Designing a nanobody against a CheY-like receiver domain

A valine in a loop, with prolines and arginines nearby, marks the site considered here. The target is a CheY-like response regulator receiver domain protein from Anaeromyxobacter, and the binder is a nanobody (VHH).

Target sequence, possibly one domain of the protein: METAGNVVRRVILVEDDPGMREAIRALLVRVGYQVAPAVDGAEAWELLARGPRPAAVLVDLYTPRMTGHDLVARIRRTPRLAVVPIIAMSGERASRDRPAAEAFLEKPFSREQLEWALEQVGAD

Starting nanobody: QLQLVESGGGLVQAGGSLRLSCTASGSIVGAGWFRQGPGKEREFVAVIFLKTGNTYYVDSVKGRFTISRDNAKNTLYLQMNSLKSEDTAVYYCAAQPSGLDGDQYWGKGTRVTVSS

Computed backbone of the complex, before any changes:
Amino acid sequence: METAGNVVRRVILVEDDPGMREAIRALLVRVGYQVAPAVDGAEAWELLARGPRPAAVLVDLYTPRMTGHDLVARIRRTPRLAVVPIIAMSGERASRDRPAAEAFLEKPFSREQLEWALEQVGAD
Amino acid sequence: QLQLVESGGGLVQAGGSLRLSCTASGSIVGAGWFRQGPGKEREFVAVIFLKTGNTYYVDSVKGRFTISRDNAKNTLYLQMNSLKSEDTAVYYCAAQPSGLDGDQYWGKGTRVTVSS
């Protein structure tokens, strides 16, 4: 669905589990977002570094290679991206070092919980 | 279009303090301070997210700088204490308007000069 000017709300989704990634992608699409999926922080960083600024990043804190924690820290240090809203996801208790994220979602989560998190970070 | 106006820059002695202000023309979701020293690229200083109140700082200013906001005045502040010569820079306010499709907007900057 295109609005005037071809600007569409785009979310980068970082999740290494393919079933979980597709389930979350489908929820985001249903809410009205385009989704750029990534399997880990390294792939997500390439999308961020080379592509347009996303409206938000939804990131699993525990992915292989470049963890979600590492990705969040790098985003915050990058001037073009530093104020991008971030929703962190975890299937376990958050790490001892809380990342610079606006909202946290414990997996598994419902559509309503995802919508609430998006609202909290200003995704209305 | 979001407009950001910084103020509060000036000349200050090393060890001194200065408070910067940034007033936004509309609703914002997150805002921060950046700085550009002579011959350097613009670097992150601090960010605050308005709904959560979460703040984050570059390591070199932790314990010396404090970012805060006044919701009623739509204004954010940067309190800078224990200033050092390396803090000399043009300081810029940046913000994202409410709604996740918003661009990141920048103020024109305010100059801070720290003399030894």

All structures and binding outcomes below are computational predictions, and none has been measured. Residues are numbered sequentially along each chain, not by an antibody scheme. Every mutation is in the binder, and each candidate is built from, and compared with, the best design so far.

1. The first candidate changes G to T at position 102. The starting nanobody has no reliable pose, so the glycine's contacts are unknown. The mutation is predicted to be advantageous and is kept. Binder T102 makes a backbone hydrogen bond to target R53 and rests against target A55. Threonine is less flexible than glycine and may help this binder loop settle.

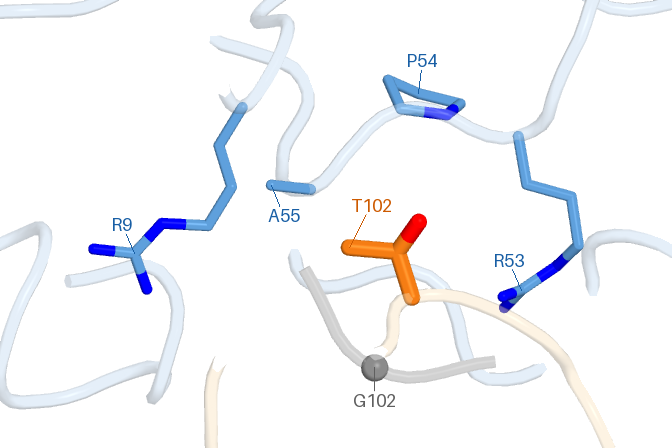
G to T at position 102 near target R53, P54 and A55, with the old residue gray, the new one orange and the target's residues blue. Only one of the repeated predictions is pictured each time, with dashes for its possible hydrogen bonds; a bond that most other predictions lack is treated as absent in the text.

2. Next comes Q to M at position 104, where glutamine lies against target R53 and V83 and hydrogen bonds to the backbone of target P79. This candidate is expected to be a weaker binder and is set aside. Methionine touches target P79, R80 and V83, but its side chain cannot donate a hydrogen bond, which probably accounts for the loss.

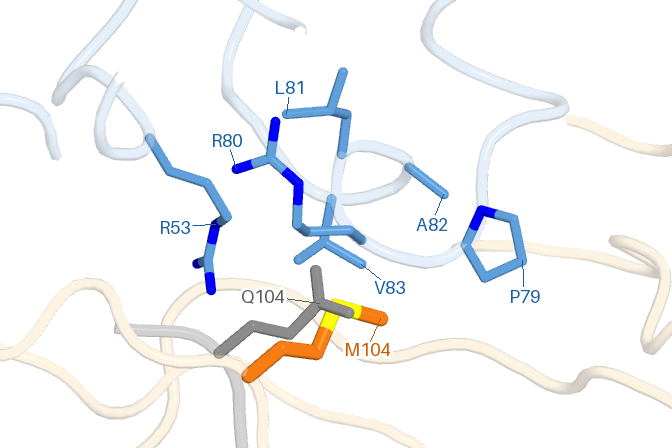
Q to M at position 104, beside target P79, R80 and V83.

3. Binder D103 only grazes target R53, and this candidate changes D to E at position 103. The mutation is predicted to be harmless but brings no gain, so aspartate stays. Glutamate keeps the charge and, despite its longer reach, makes the same marginal contact.

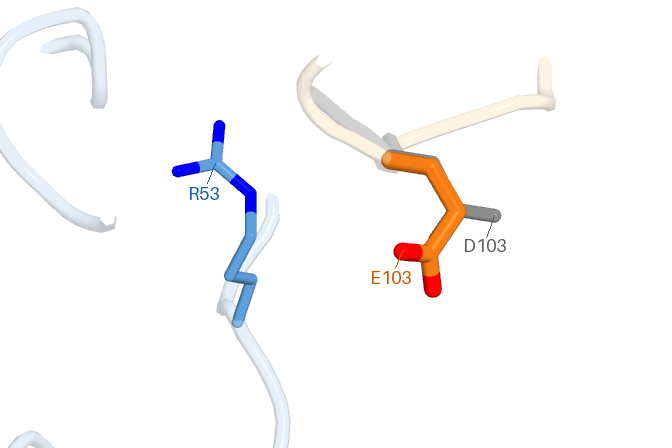
D to E at position 103, with target R53.

4. Q to D at position 104 again replaces the glutamine that meets target R53, P79 and V83. It is predicted to be very damaging and is dropped. No dependable pose remains to inspect. Aspartate is shorter and charged, and like methionine it lacks a side-chain donor, suggesting that the target backbone here favors glutamine's amide.

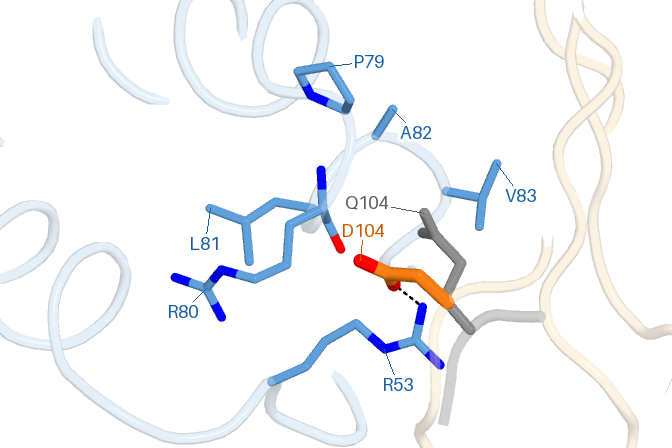
Q to D at position 104, with target R53, P79 and V83.

5. The mutation D to S at position 101 replaces an aspartate with no lasting target contact. The candidate is expected to be a stronger binder and becomes the best design so far. Serine merely brushes target A55, but its surroundings adjust. Binder Q96 and G99 gain hydrogen bonds to the backbones of target A55 and G122 respectively, and binder V29 meets target V121, while binder N54 loses its bond to the backbone of target E102. Removing a charge may let the loop sit closer.

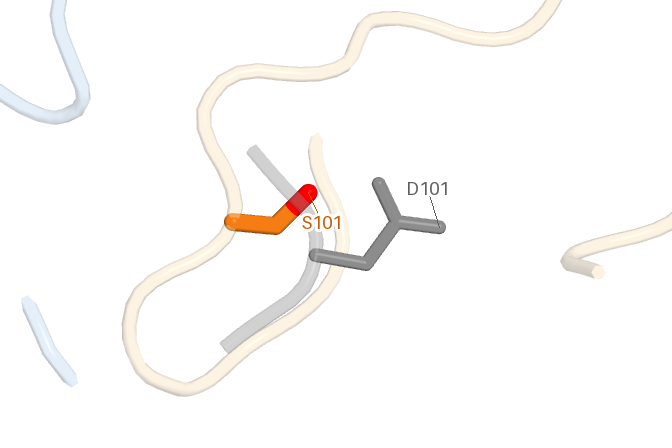
D to S at position 101, with no target residue near enough to draw.

6. This candidate combines G to V at position 32 with Q to R at position 96. The glycine hardly reaches target V83, while the glutamine hydrogen bonds to target R53 and the A55 backbone and leans on target P85. Together the mutations are predicted to be helpful, and both are kept. Binder V32 now packs against target V83. Binder R96 lies along target V83 and P85, bonds to the backbones of target V83 and V121, and forms a salt bridge with target E102. Binder F49 also moves from target V83 to A100 and A101, and binder F34 reaches target R77. This comparison cannot divide the credit between the mutations.

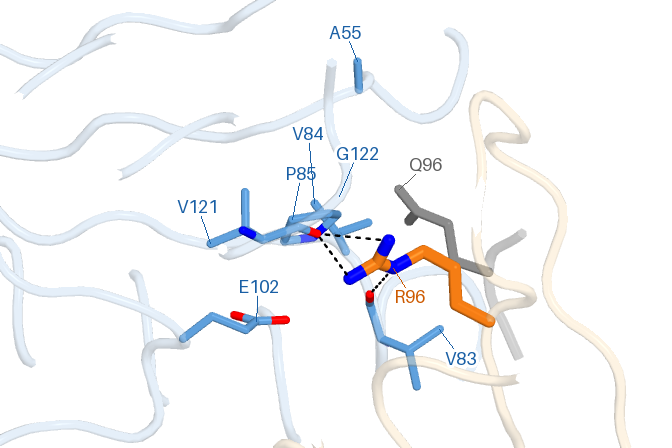
Q to R at position 96, among target V83, P85, E102 and V121.

7. Two reversions come together: R to Q at position 96 and T to G at position 102. The arginine engages target V83, P85, E102 and V121, and the threonine touches target R53. A much weaker binder is expected, so neither is adopted. Binder G102 retains the backbone bond to target R53, whereas Q96 keeps only packing against target V83. The arginine's lost polar contacts are the likelier cause.

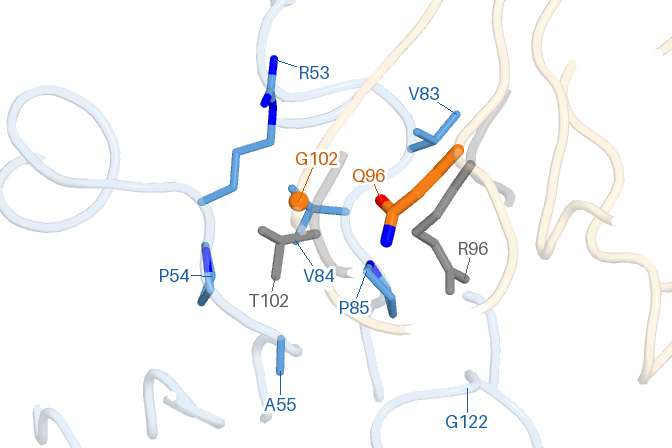
R to Q at position 96 and T to G at position 102, near target R53, V83 and P85.

8. R to Y at position 96 alters only the arginine, with its backbone bonds and its salt bridge to target E102. This is predicted to be severely harmful, and arginine stays. The nanobody no longer finds a convincing pose. A rigid, neutral ring probably cannot replace a long, flexible side chain that offers both positive charge and hydrogen bond donors.

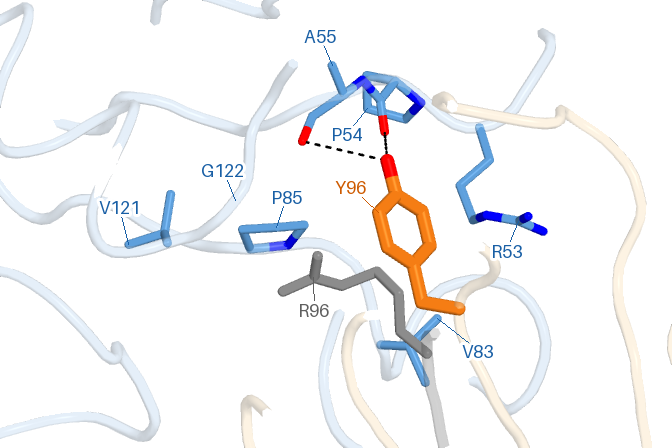
R to Y at position 96, with target V83, P85 and V121.

9. With G to A at position 30, a glycine at the fringe of target V83 gains a methyl group. The mutation is predicted to be advantageous and is carried forward. Alanine packs against that valine, plausibly filling a small nonpolar gap.

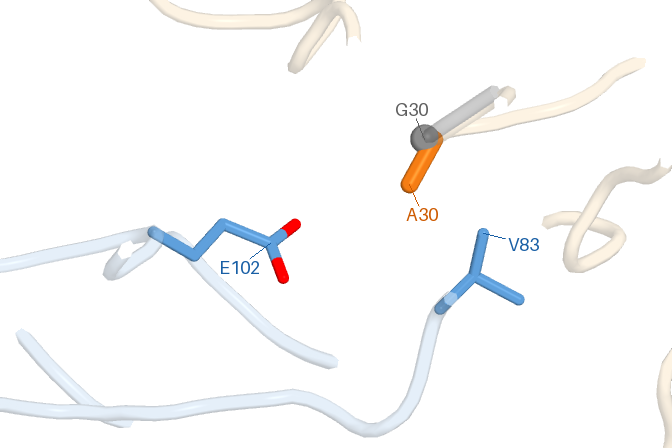
G to A at position 30, near target V83 and E102.

10. Binder V32 also rests on target V83, and this candidate changes V to W at position 32. It is expected to be a far weaker binder and is discarded. Tryptophan touches target A82 and V83 and even bonds to the A82 backbone. However, binder A30, F34 and F44 lose their packing against target V83, R77 and R76 respectively. The large ring seems to gain its contacts by pushing its neighbors away from theirs.

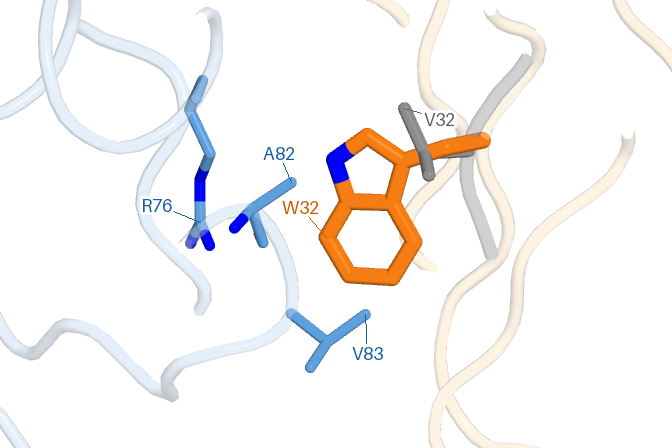
V to W at position 32, beside target R76, A82 and V83.

11. T to G at position 102 now comes alone, replacing the threonine whose backbone bonds to target R53. It is predicted to be tolerated, without improvement, so threonine remains. Glycine makes no persistent contact, while binder K51 gains a bond to the backbone of target Q120. Threonine's early benefit may matter less once other contacts hold the pose, which also points to position 96 as the cause of candidate 7's decline.

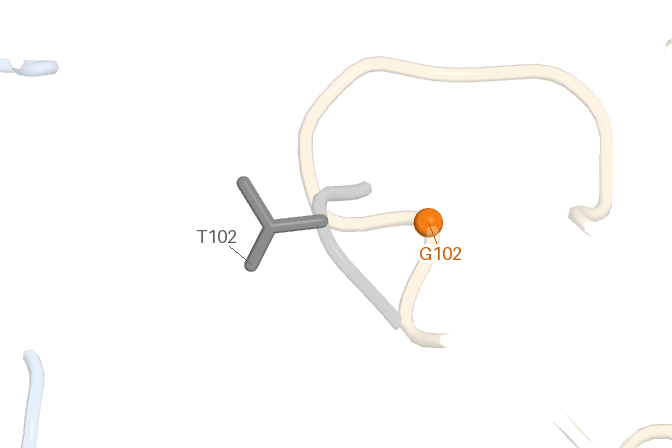
T to G at position 102, with the old binder laid onto the new pose and no target residue near enough to draw.

12. This candidate pairs V to L at position 29 with T to K at position 52. Both old residues only skim target E102. The pair is predicted to be helpful and enters the best design so far. Leucine lightly touches target E102, V121 and G122, and lysine just reaches target W116. Elsewhere, binder N54 and Y56 gain bonds to the backbone of target A101, as does binder S101 to that of target A55. The benefit may be indirect, and cannot be assigned to either mutation.

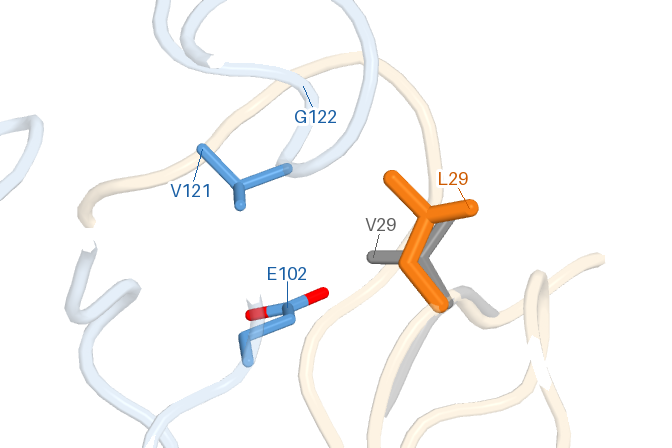
V to L at position 29, near target E102, V121 and G122.

13. Y to K at position 56 replaces a tyrosine that covers target P99 and A100 and bonds to the backbones of target P99 and A101. The mutation is predicted to be damaging and is not kept. Lysine still touches target A100 and bonds to the backbone of target R98, but binder K51 and S101 lose contacts. A slender chain probably fits this loop less well than a flat ring.

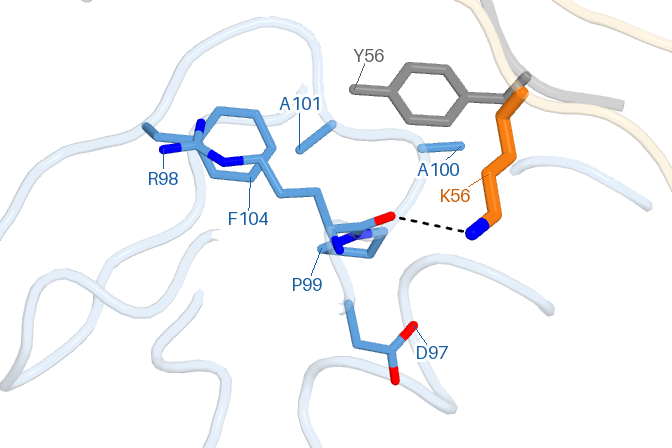
Y to K at position 56, along target R98, P99, A100 and A101.

14. Binder F49 lies against target R76, A101 and E102, and here the change is F to T at position 49. A much weaker binder is expected, so phenylalanine stays. Threonine keeps target A101 and E102 but misses R76. The salt bridge from binder R96 also disappears, as do hydrogen bonds from binder Y56 and S101. The ring may support the interface around it.

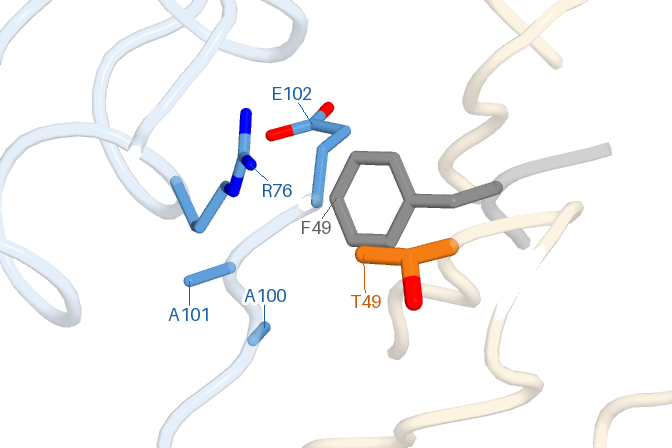
F to T at position 49, with target R76, A101 and E102.

15. Y to K at position 56 returns alongside R to Q at position 96. The tyrosine contacts target P99 through A101, and the arginine target V83, P85, E102 and V121. The combination is predicted to be very harmful and is rejected. No trustworthy pose emerges. Since the lysine alone costs less, losing the arginine probably adds to the damage.

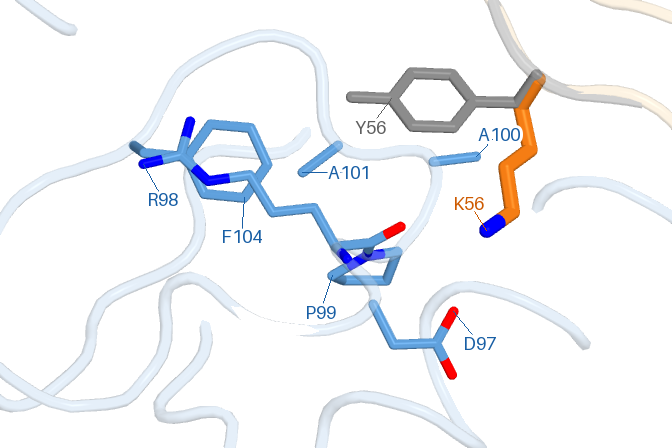
Y to K at position 56 near target P99, A100 and A101, with the variant laid onto the earlier design's pose.

16. Here L to Y at position 29 accompanies R to N at position 96. The leucine grazes target E102, V121 and G122, while the arginine bonds to target V83, E102 and V121. This candidate is expected to be a far weaker binder, and neither mutation is retained. The pose shifts, with tyrosine meeting target P85 and bonding to the backbone of target V121. Asparagine only packs against target V83, and binder F49, N54 and Y56 lose contacts with target P99 or A101. Tyrosine apparently cannot make up for the arginine, though its own effect is not isolated.

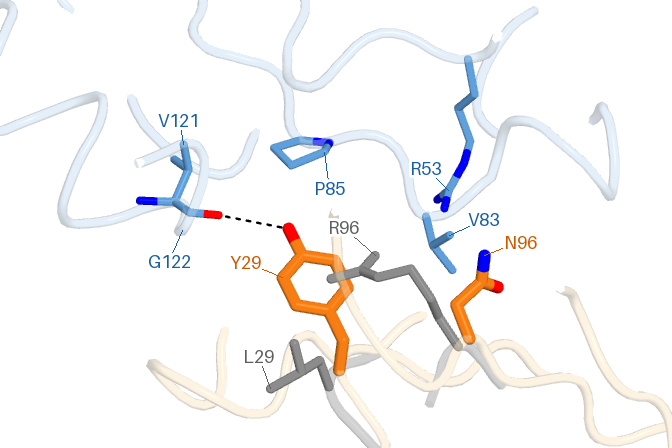
L to Y at position 29 and R to N at position 96 near target V83, P85 and V121, with the old binder laid onto the new pose.

17. The mutations are S to Q at position 101 and T to N at position 102. The serine bonds to the backbone of target A55 and touches target A55 and P85, and the threonine meets target R53 and P54. The pair is predicted to be tolerated but no better, and is left out. Glutamine has no stable contact, while asparagine preserves the bond to target R53, which uses the binder's backbone and so need not depend on a particular side chain.

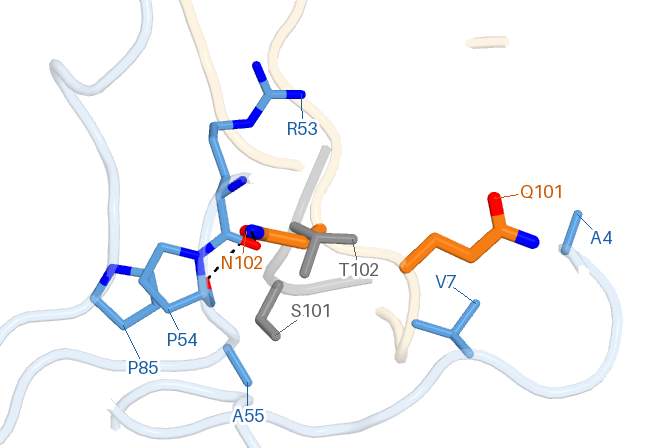
S to Q at position 101 and T to N at position 102 near target R53, P54 and A55, with the old binder laid onto the new pose.

18. F to V at position 49 replaces the ring spanning target R76, A101 and E102. It is predicted to be highly damaging and is dropped. Valine touches only target E102, and binder K51 and N54 lose their bonds to the target backbone. Nonpolar valine and polar threonine both fare badly, so size and shape probably matter beyond hydrophobicity alone.

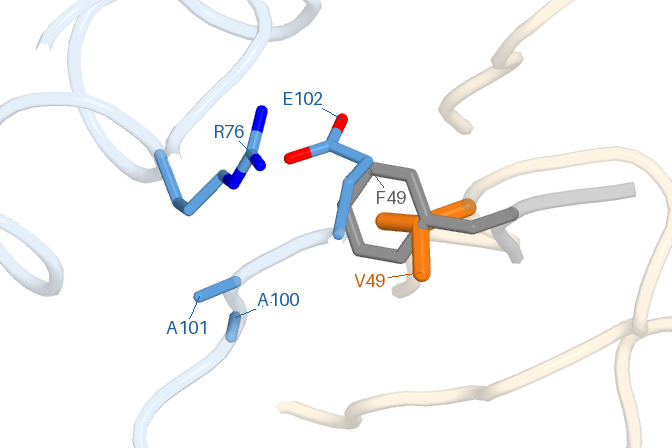
F to V at position 49, beside target R76, A101 and E102.

19. S to T at position 101 adds a methyl group to the serine that contacts target A55 and P85. The change is predicted to be harmless, with no advantage, so serine stays. Threonine holds no regular contact, although binder T102 gains packing against target R53. With glutamine also tolerated, the gain in candidate 5 probably owes more to removing aspartate than to adding serine.

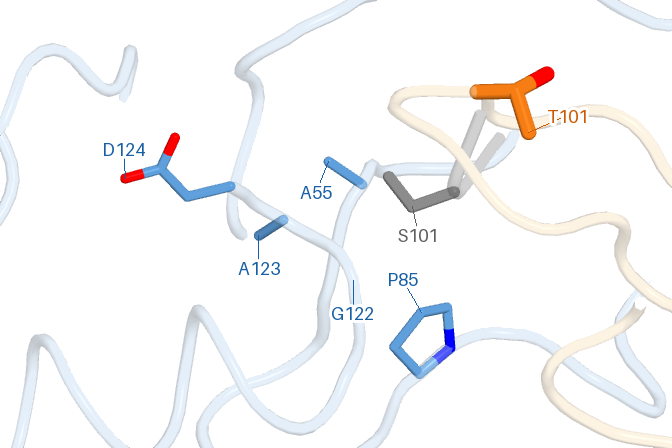
S to T at position 101, near target A55, P85 and G122.

The best design overall is candidate 12, which has a confidently modelled interface and is expected to be a much stronger binder than the start. It carries L29, A30, V32, K52, R96, S101 and T102.

Final nanobody: QLQLVESGGGLVQAGGSLRLSCTASGSILAAVWFRQGPGKEREFVAVIFLKKGNTYYVDSVKGRFTISRDNAKNTLYLQMNSLKSEDTAVYYCAARPSGLSTDQYWGKGTRVTVSS

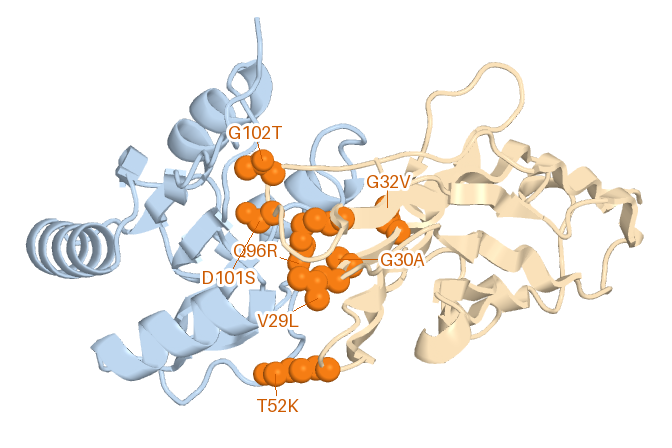
The final complex, with the target pale blue, the binder pale orange and side chains that differ from the start as orange spheres.

Against this target, the predictions favor a binder that surrounds target V83 with modest nonpolar side chains and offers hydrogen bonds to the nearby loop backbones. Alanine at binder position 30 and valine at 32 supply the packing. Arginine at 96 links the backbones of target V83 and V121 with the charge of target E102, and glutamine at 104 bonds to the backbone of target P79, A82 and V83. Aromatic rings are favored at binder positions 49 and 56, phenylalanine for its reach and tyrosine for packing combined with hydrogen bonding. Binder F34, F44 and W106 cover the region of target R76, R77 and P79, though no candidate tests them.

Binder positions 101 to 103 are more forgiving, with neutral polar residues favored at 101. The predictions argue against aspartate at 101, tryptophan's bulk at 32, small side chains at 49, lysine at 56, methionine or aspartate at 104, and giving up the arginine at 96.